Interviewer: The starting design is a nanobody against the translation repressor RelE from Mesorhizobium.

The target sequence: MTWRVEFTPRAEKDIERLSTKDQRRILEFLNQRVSAHPNPRALAKRLTGTKEEAWRFRVGDHRIITQFQDSRLVVLVVEVGNRREVYR

The starting nanobody: QVQLVETGGGLVQPGGSLRLSCTASGFMFSLYYMYWVRQAPGKGLEWLSEINPNGSSTSYADSVKGRFTISRDNAKNTLYLQMNSLQPDDTAVYFCAKNNPGVPPRDIEFHYWGQGTQVTVSS

Computed backbone of the complex, before any changes:
Amino acid sequence: MTWRVEFTPRAEKDIERLSTKDQRRILEFLNQRVSAHPNPRALAKRLTGTKEEAWRFRVGDHRIITQFQDSRLVVLVVEVGNRREVYR
Amino acid sequence: QVQLVETGGGLVQPGGSLRLSCTASGFMFSLYYMYWVRQAPGKGLEWLSEINPNGSSTSYADSVKGRFTISRDNAKNTLYLQMNSLQPDDTAVYFCAKNNPGVPPRDIEFHYWGQGTQVTVSS
Repeated sequence: MTWRVEFTPRAEKDIERLSTKDQRRILEFLNQRVSAHPNPRALAKRLTGTKEEAWRFRVGDHRIITQFQDSRLVVLVVEVGNRREVYR
Repeated sequence: QVQLVETGGGLVQPGGSLRLSCTASGFMFSLYYMYWVRQAPGKGLEWLSEINPNGSSTSYADSVKGRFTISRDNAKNTLYLQMNSLQPDDTAVYFCAKNNPGVPPRDIEFHYWGQGTQVTVSS
């Protein structure tokens, strides 16, 4: 069972702002580990307090917010951010 | 703005080969599944092939499996289709395409595609 990783326009802009090194690290994790995992939720933490089911992955200093579309076998990346953004 | 530009079409004899290219701009090419489709004269679109973002996984329609090879070079923002053992019923306009996220897997709804490149297989 292989999951497809897709990106919203918001997530694409988030990734575009990152360094090439961070982009590569995040995309390798998503396309290699997450995509091939039989249960990719096991690599993530479910977010609470949201109306839609959402899951967070962590890669280095970044958080990756996703939604799973089980009928399409899609992991939809909705946001990518630095986990320290809130300390500003 | 998204742009996809196909090149490499032409006239070829049966049994011949062609390599199509699709140059992409206006989006992060490396994030997207990419597709080849074709439209023969007087017919609807036929899905041919897909490739995942890093190029590690490919799929083909039965009509072209074993003869066509999809590939990509993310450093050049370019998608390729190597076509071997071409036959007259491969005659069509060939398009590269991408979809927006959330498109159902069974239905190919292409939000962006190029002008296409004509491939004609005739003796």

How does it sit?

Designer: Every structure and change in binding described here is a prediction rather than a measurement. Numbering runs sequentially along each chain, not by an antibody scheme.

In the binder's CDR1 loop, Met28 lies against the target's helical residues Glu12, Ile15, Glu16 and Gln23, while Leu31 meets target Phe7, Glu12 and Leu27. Binder Tyr32 and the Met28 backbone hydrogen-bond to target Glu12. On a neighboring strand, target Arg4 rests against binder Tyr33 and forms a salt bridge with Glu50 of CDR2. The CDR3 backbone hydrogen-bonds to target Glu6 and Arg72.

Interviewer: Call the best design so far the parent sequence. What happens in the first trial, P101V?

Designer: Pro101 in CDR3 rests against target Phe7. With valine, the design is less likely to bind, by the model. No reliable pose emerges, perhaps because proline's ring holds the loop in shape.

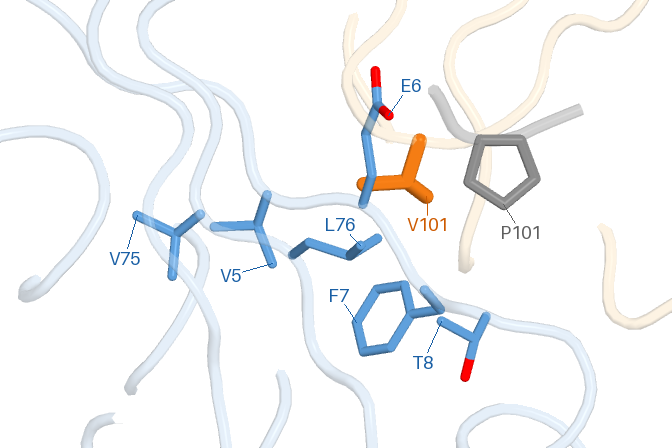
P101V near target Glu6 and Phe7, with the old side chain gray, the new one orange and target residues blue. In every panel, a dashed line is a polar contact in that particular model; the text goes by what most predictions agree on, which may be fewer bonds.

Interviewer: What about P101I with G102D?

Designer: Beside that proline, binder Gly102 makes a backbone hydrogen bond to target Glu6. The pair is expected to hurt. The binder's placement becomes uncertain, and neither swap can be blamed alone.

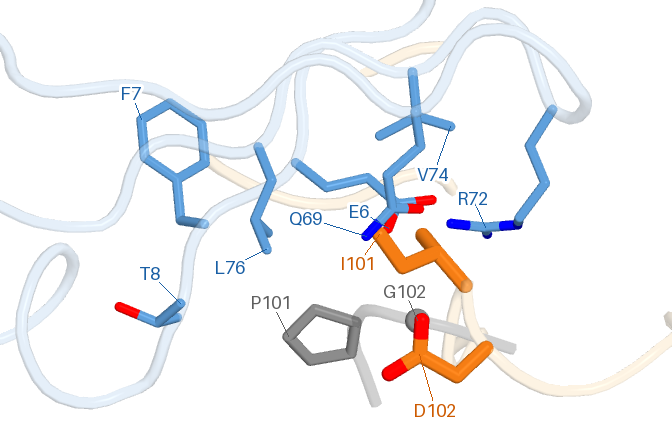
P101I and G102D near target Glu6, Phe7 and Arg72, laid onto the parent's pose.

Interviewer: And S30D with G102L?

Designer: Ser30 in CDR1 grazes target Leu27, and binder Gly102 bonds to target Glu6. Together these swaps are expected to reduce affinity. There is no dependable pose to inspect, but leucine may disfavor a backbone shape that glycine allows.

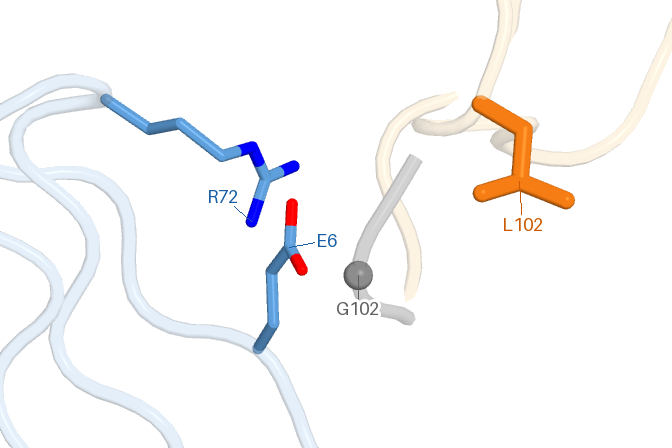
G102L near target Glu6 and Arg72, laid onto the parent's pose.

Interviewer: P101R puts a charge where the binder's proline meets target Phe7. How does it fare?

Designer: By the model, it is less likely to bind. The binder finds no clear position, and a long, flexible arginine is plausibly a poor substitute for a compact ring.

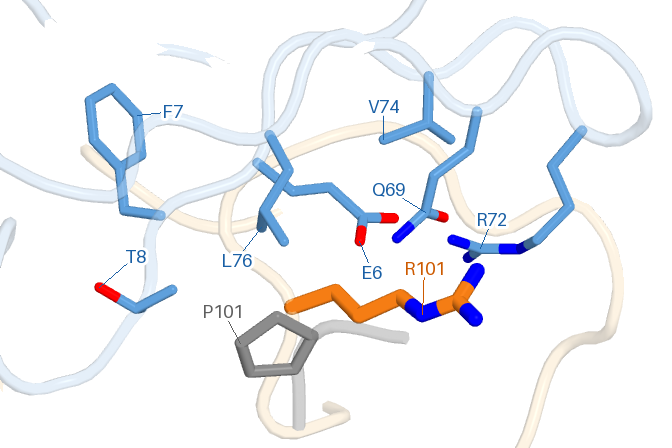
P101R near target Glu6, Phe7 and Arg72, laid onto the parent's pose.

Interviewer: What does N54D do in CDR2?

Designer: Binder Asn54 lightly touches target Asn31 and Gln32. The swap is expected to enhance affinity and joins the parent sequence. Aspartate, similar in shape but negatively charged, touches the same residues just as lightly, so the contacts don't explain the gain.

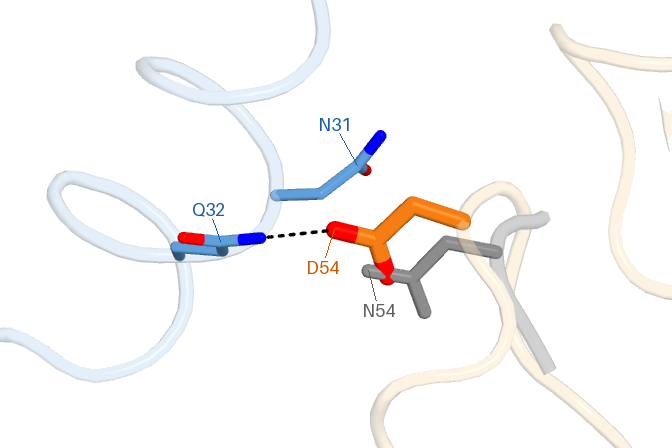
N54D beside target Asn31 and Gln32.

Interviewer: How does P101V fare with Asp54 in place?

Designer: Binder Pro101 now only brushes target Glu6 and Phe7. Replacing it is expected to hurt badly. The pose becomes unreliable, which suggests proline matters more for loop shape than for direct contact.

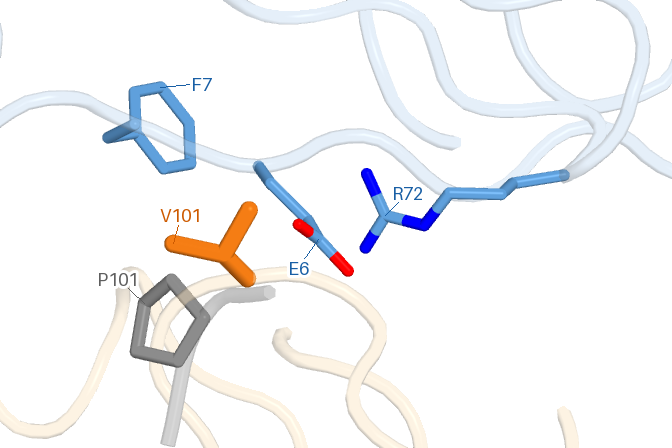
P101V beside target Glu6, Phe7 and Arg72.

Interviewer: What about S30T with P105R?

Designer: Binder Ser30 grazes target Leu27, and Pro105 in CDR3 lies against target Arg4. Predicted binding is about unchanged, so the parent sequence stays. Threonine keeps the faint contact, while the new arginine sits near target Arg4. Like charges normally repel, but any cost here seems small or offset.

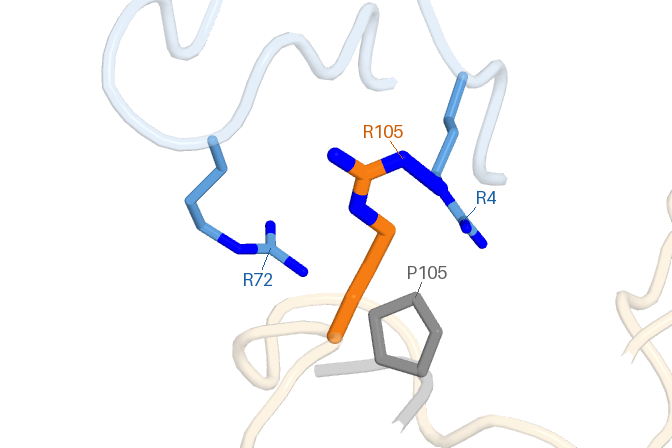
P105R beside target Arg4 and Arg72.

Interviewer: And M28R, in CDR1?

Designer: Binder Met28 covers target Glu12, Ile15 and Glu16, and its backbone bonds to that Glu12. Arginine is expected to reduce affinity sharply. No convincing pose remains. Although the glutamates could attract a positive charge, the spot around target Ile15 probably prefers a nonpolar side chain.

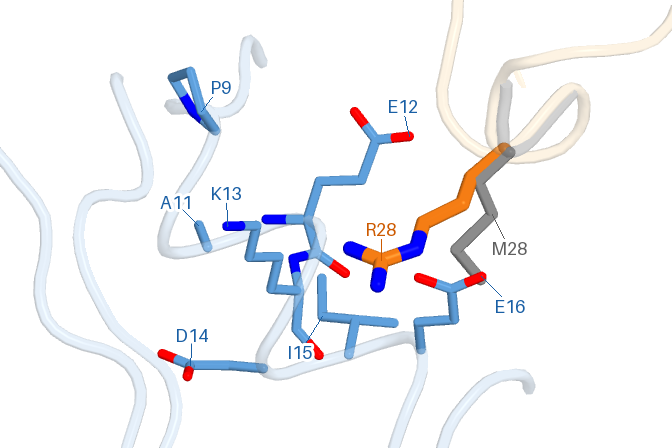
M28R near target Glu12, Ile15 and Glu16, laid onto the parent's pose.

Interviewer: What about P53L, in CDR2?

Designer: Binder Pro53 sits against target Asn31. With leucine the design is far more likely to bind, by the model, and becomes the parent sequence. Leu53 keeps that contact and also reaches target Phe7, probably burying more nonpolar surface against the aromatic ring.

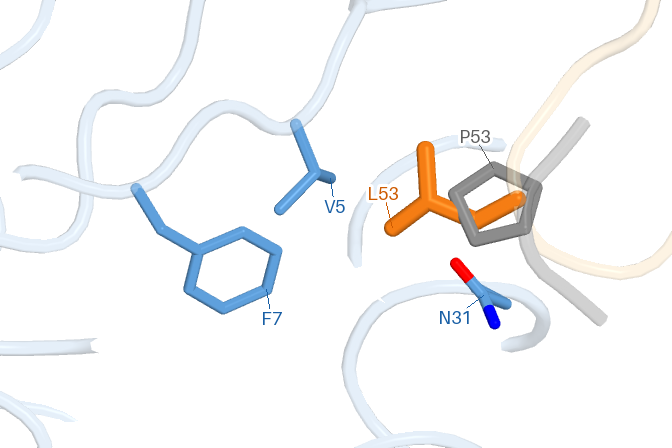
P53L beside target Val5, Phe7 and Asn31.

Interviewer: How do F27Y and D54H do together?

Designer: Phe27 in CDR1 skims target Glu12, and binder Asp54 now rests on target Asn31. The pair is expected to hurt greatly. Both side chains grow, so crowding is possible, but without a trustworthy pose the cause stays open.

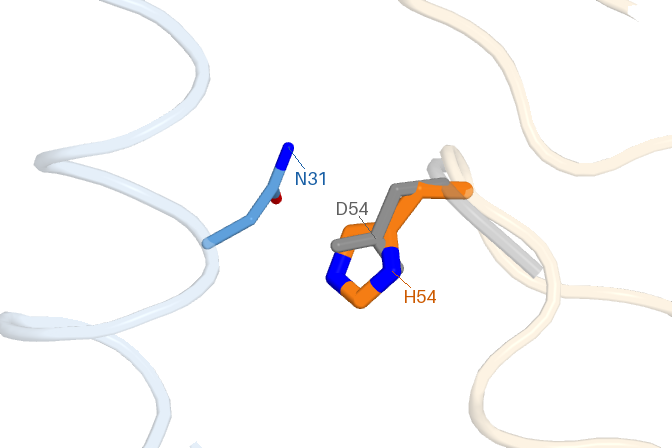
D54H beside target Asn31.

Interviewer: And P101V, now that the parent sequence carries Leu53?

Designer: Binder Pro101 still brushes target Glu6 and Phe7. The variant is much less likely to bind, by the model. Its placement is again uncertain, so the added CDR2 packing apparently cannot make up for losing this proline.

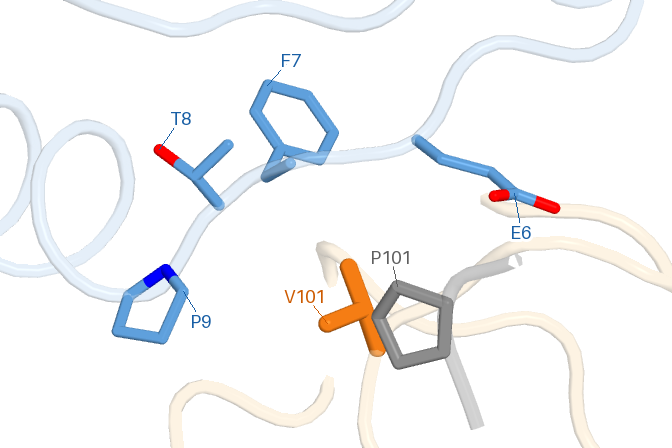
P101V near target Glu6 and Phe7, laid onto the parent's pose.

Interviewer: What comes of L53N with P101G?

Designer: Binder Leu53 contacts target Phe7 and Asn31, while binder Pro101 skims target Glu6 and Phe7. These swaps are expected to reduce affinity greatly. No clear pose results. Asparagine may give up nonpolar packing and glycine may loosen CDR3, but the trial cannot separate the two.

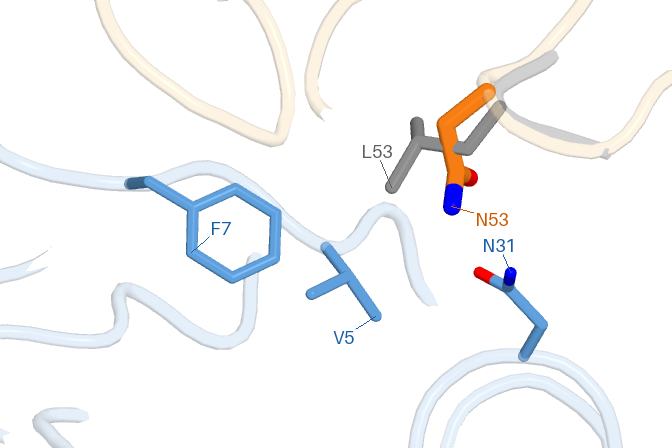
L53N near target Val5, Phe7 and Asn31, laid onto the parent's pose.

Interviewer: P101A puts a small side chain at that light contact with target Glu6 and Phe7. What happens?

Designer: It is expected to hurt severely, and the binder has no settled position. Since even alanine fares poorly, excess bulk is a less likely explanation than the loss of proline's backbone constraint.

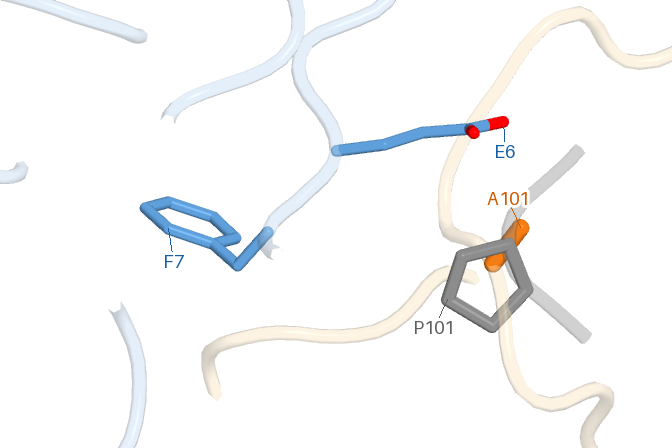
P101A near target Glu6 and Phe7, laid onto the parent's pose.

Interviewer: What about L53W, where the binder's leucine meets target Phe7 and Asn31?

Designer: By the model, that design is far less likely to bind. Tryptophan reaches target Val5, Phe7, Leu27, Leu30 and Asn31. Binder Asp54 also gains a hydrogen bond to target Asn31, and binder Pro101 settles against target Glu6. These added contacts don't explain the loss, though the large ring may fit only with strain.

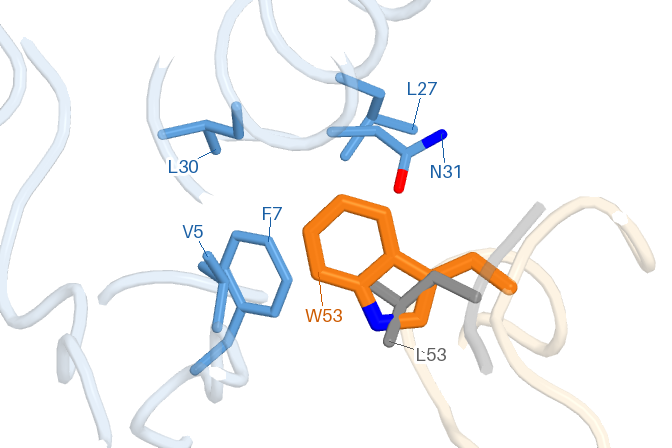
L53W among target Val5, Phe7, Leu27, Leu30 and Asn31.

Interviewer: And G102D by itself?

Designer: Binder Gly102 bonds through its backbone to target Glu6. The swap is expected to reduce affinity. Aspartate keeps no lasting contact with the target, perhaps because the glutamate repels it or because the loop needs glycine's backbone freedom.

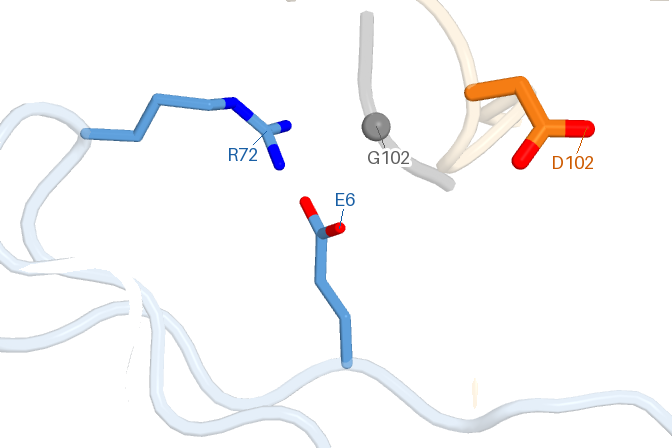
G102D beside target Glu6 and Arg72.

Interviewer: What about S30V with F110G?

Designer: Binder Ser30 grazes target Leu27, and Phe110 in CDR3 has no stable target contact. The pair is expected to help, and both enter the parent sequence. Val30 nestles against target Leu27, while Gly110 stays out of steady contact. Target Glu6 gains a hydrogen bond from binder Asn99 and packing from binder Pro101. Valine's nonpolar contact, a shift in CDR3, or both could be responsible.

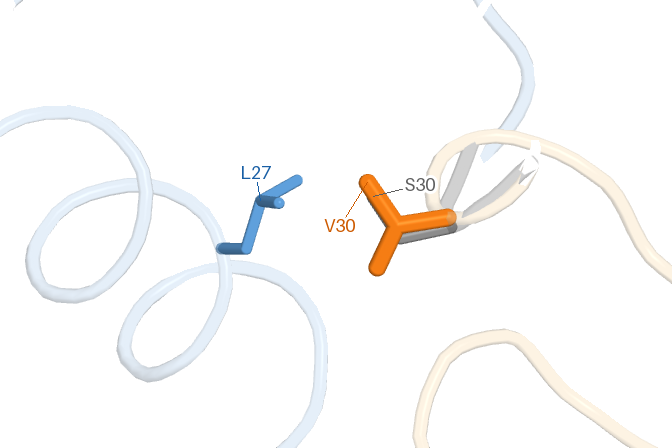
S30V beside target Leu27.

Interviewer: How does Y33Q fare?

Designer: Tyr33 in CDR1 lies against target Arg4. Glutamine there is expected to hurt. It hardly reaches the arginine, which also loses its hydrogen bond with binder Tyr35 and its salt bridge with binder Glu50. Binder Met28 loses touch with target Gln23 too. The aromatic ring probably positions the arginine for its other partners.

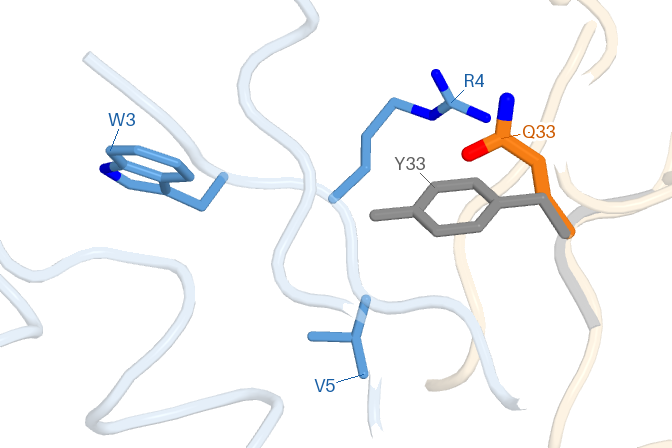
Y33Q beside target Trp3, Arg4 and Val5.

Interviewer: And V30N with L53P?

Designer: Binder Val30 and Leu53 rest on target Leu27 and Phe7, respectively. This variant is less likely to bind, by the model. Asn30 only grazes target Leu27, and Pro53 only grazes target Asn31. Binder Met28 parts from target Gln23, and binder Leu31 from target Ile15. Thinner nonpolar packing is the likely cause.

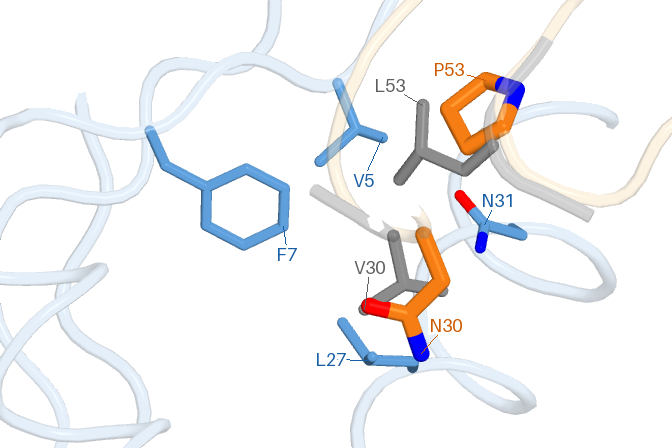
L53P and V30N near target Phe7, Leu27 and Asn31.

Interviewer: What does L31W do?

Designer: Leu31 in CDR1 sits among target Phe7, Glu12, Ile15 and Leu27. Tryptophan is expected to reduce affinity sharply. It trades contact with target Glu12 for target Gln23, which binder Met28 no longer reaches. The ring seems too bulky to fit without disturbing its neighbors.

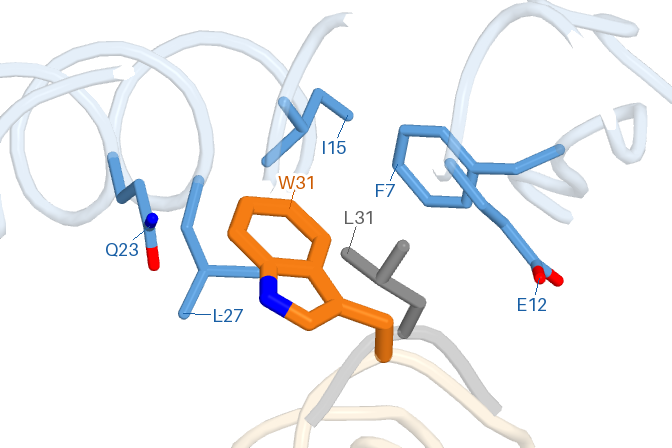
L31W among target Phe7, Glu12, Ile15, Gln23 and Leu27.

Interviewer: Which design is best overall?

Designer: The one carrying S30V, P53L, N54D and F110G. By the model, it is far more likely to bind than the start, and its interface is predicted with confidence.

Its sequence: QVQLVETGGGLVQPGGSLRLSCTASGFMFVLYYMYWVRQAPGKGLEWLSEINLDGSSTSYADSVKGRFTISRDNAKNTLYLQMNSLQPDDTAVYFCAKNNPGVPPRDIEGHYWGQGTQVTVSS

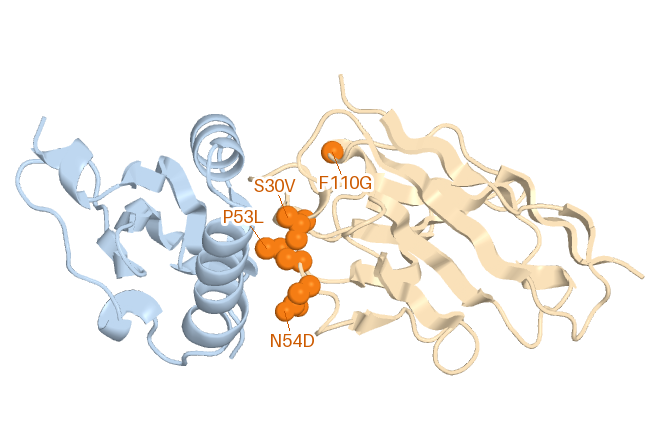
The final complex, with the target pale blue, the binder pale orange and side chains that differ from the start as orange spheres.

Interviewer: So what does this target want from a binder?

Designer: The predictions favor moderately sized nonpolar side chains over target Phe7, Ile15 and Leu27, supplied by binder Met28, Val30, Leu31 and Leu53, although valine's contribution is never isolated.

Around that patch, they favor polar partners. Target Glu12 takes hydrogen bonds from binder Tyr32 and the Met28 backbone. Target Arg4 is held by the binder's aromatic Tyr33, hydrogen-bonding Tyr35 and acidic Glu50. Target Asn31 bonds with the binder's small, polar Asn52, Asp54 and Ser56. In CDR3, the predictions favor keeping Pro101 and Gly102, probably for a loop shape that meets target Glu6 alongside binder Asn99.

They argue against tryptophan at binder positions 31 and 53, arginine at 28, glutamine at 33, and every replacement tried at 101 and 102. On this surface, a side chain that fits appears to count for more than one that touches more residues.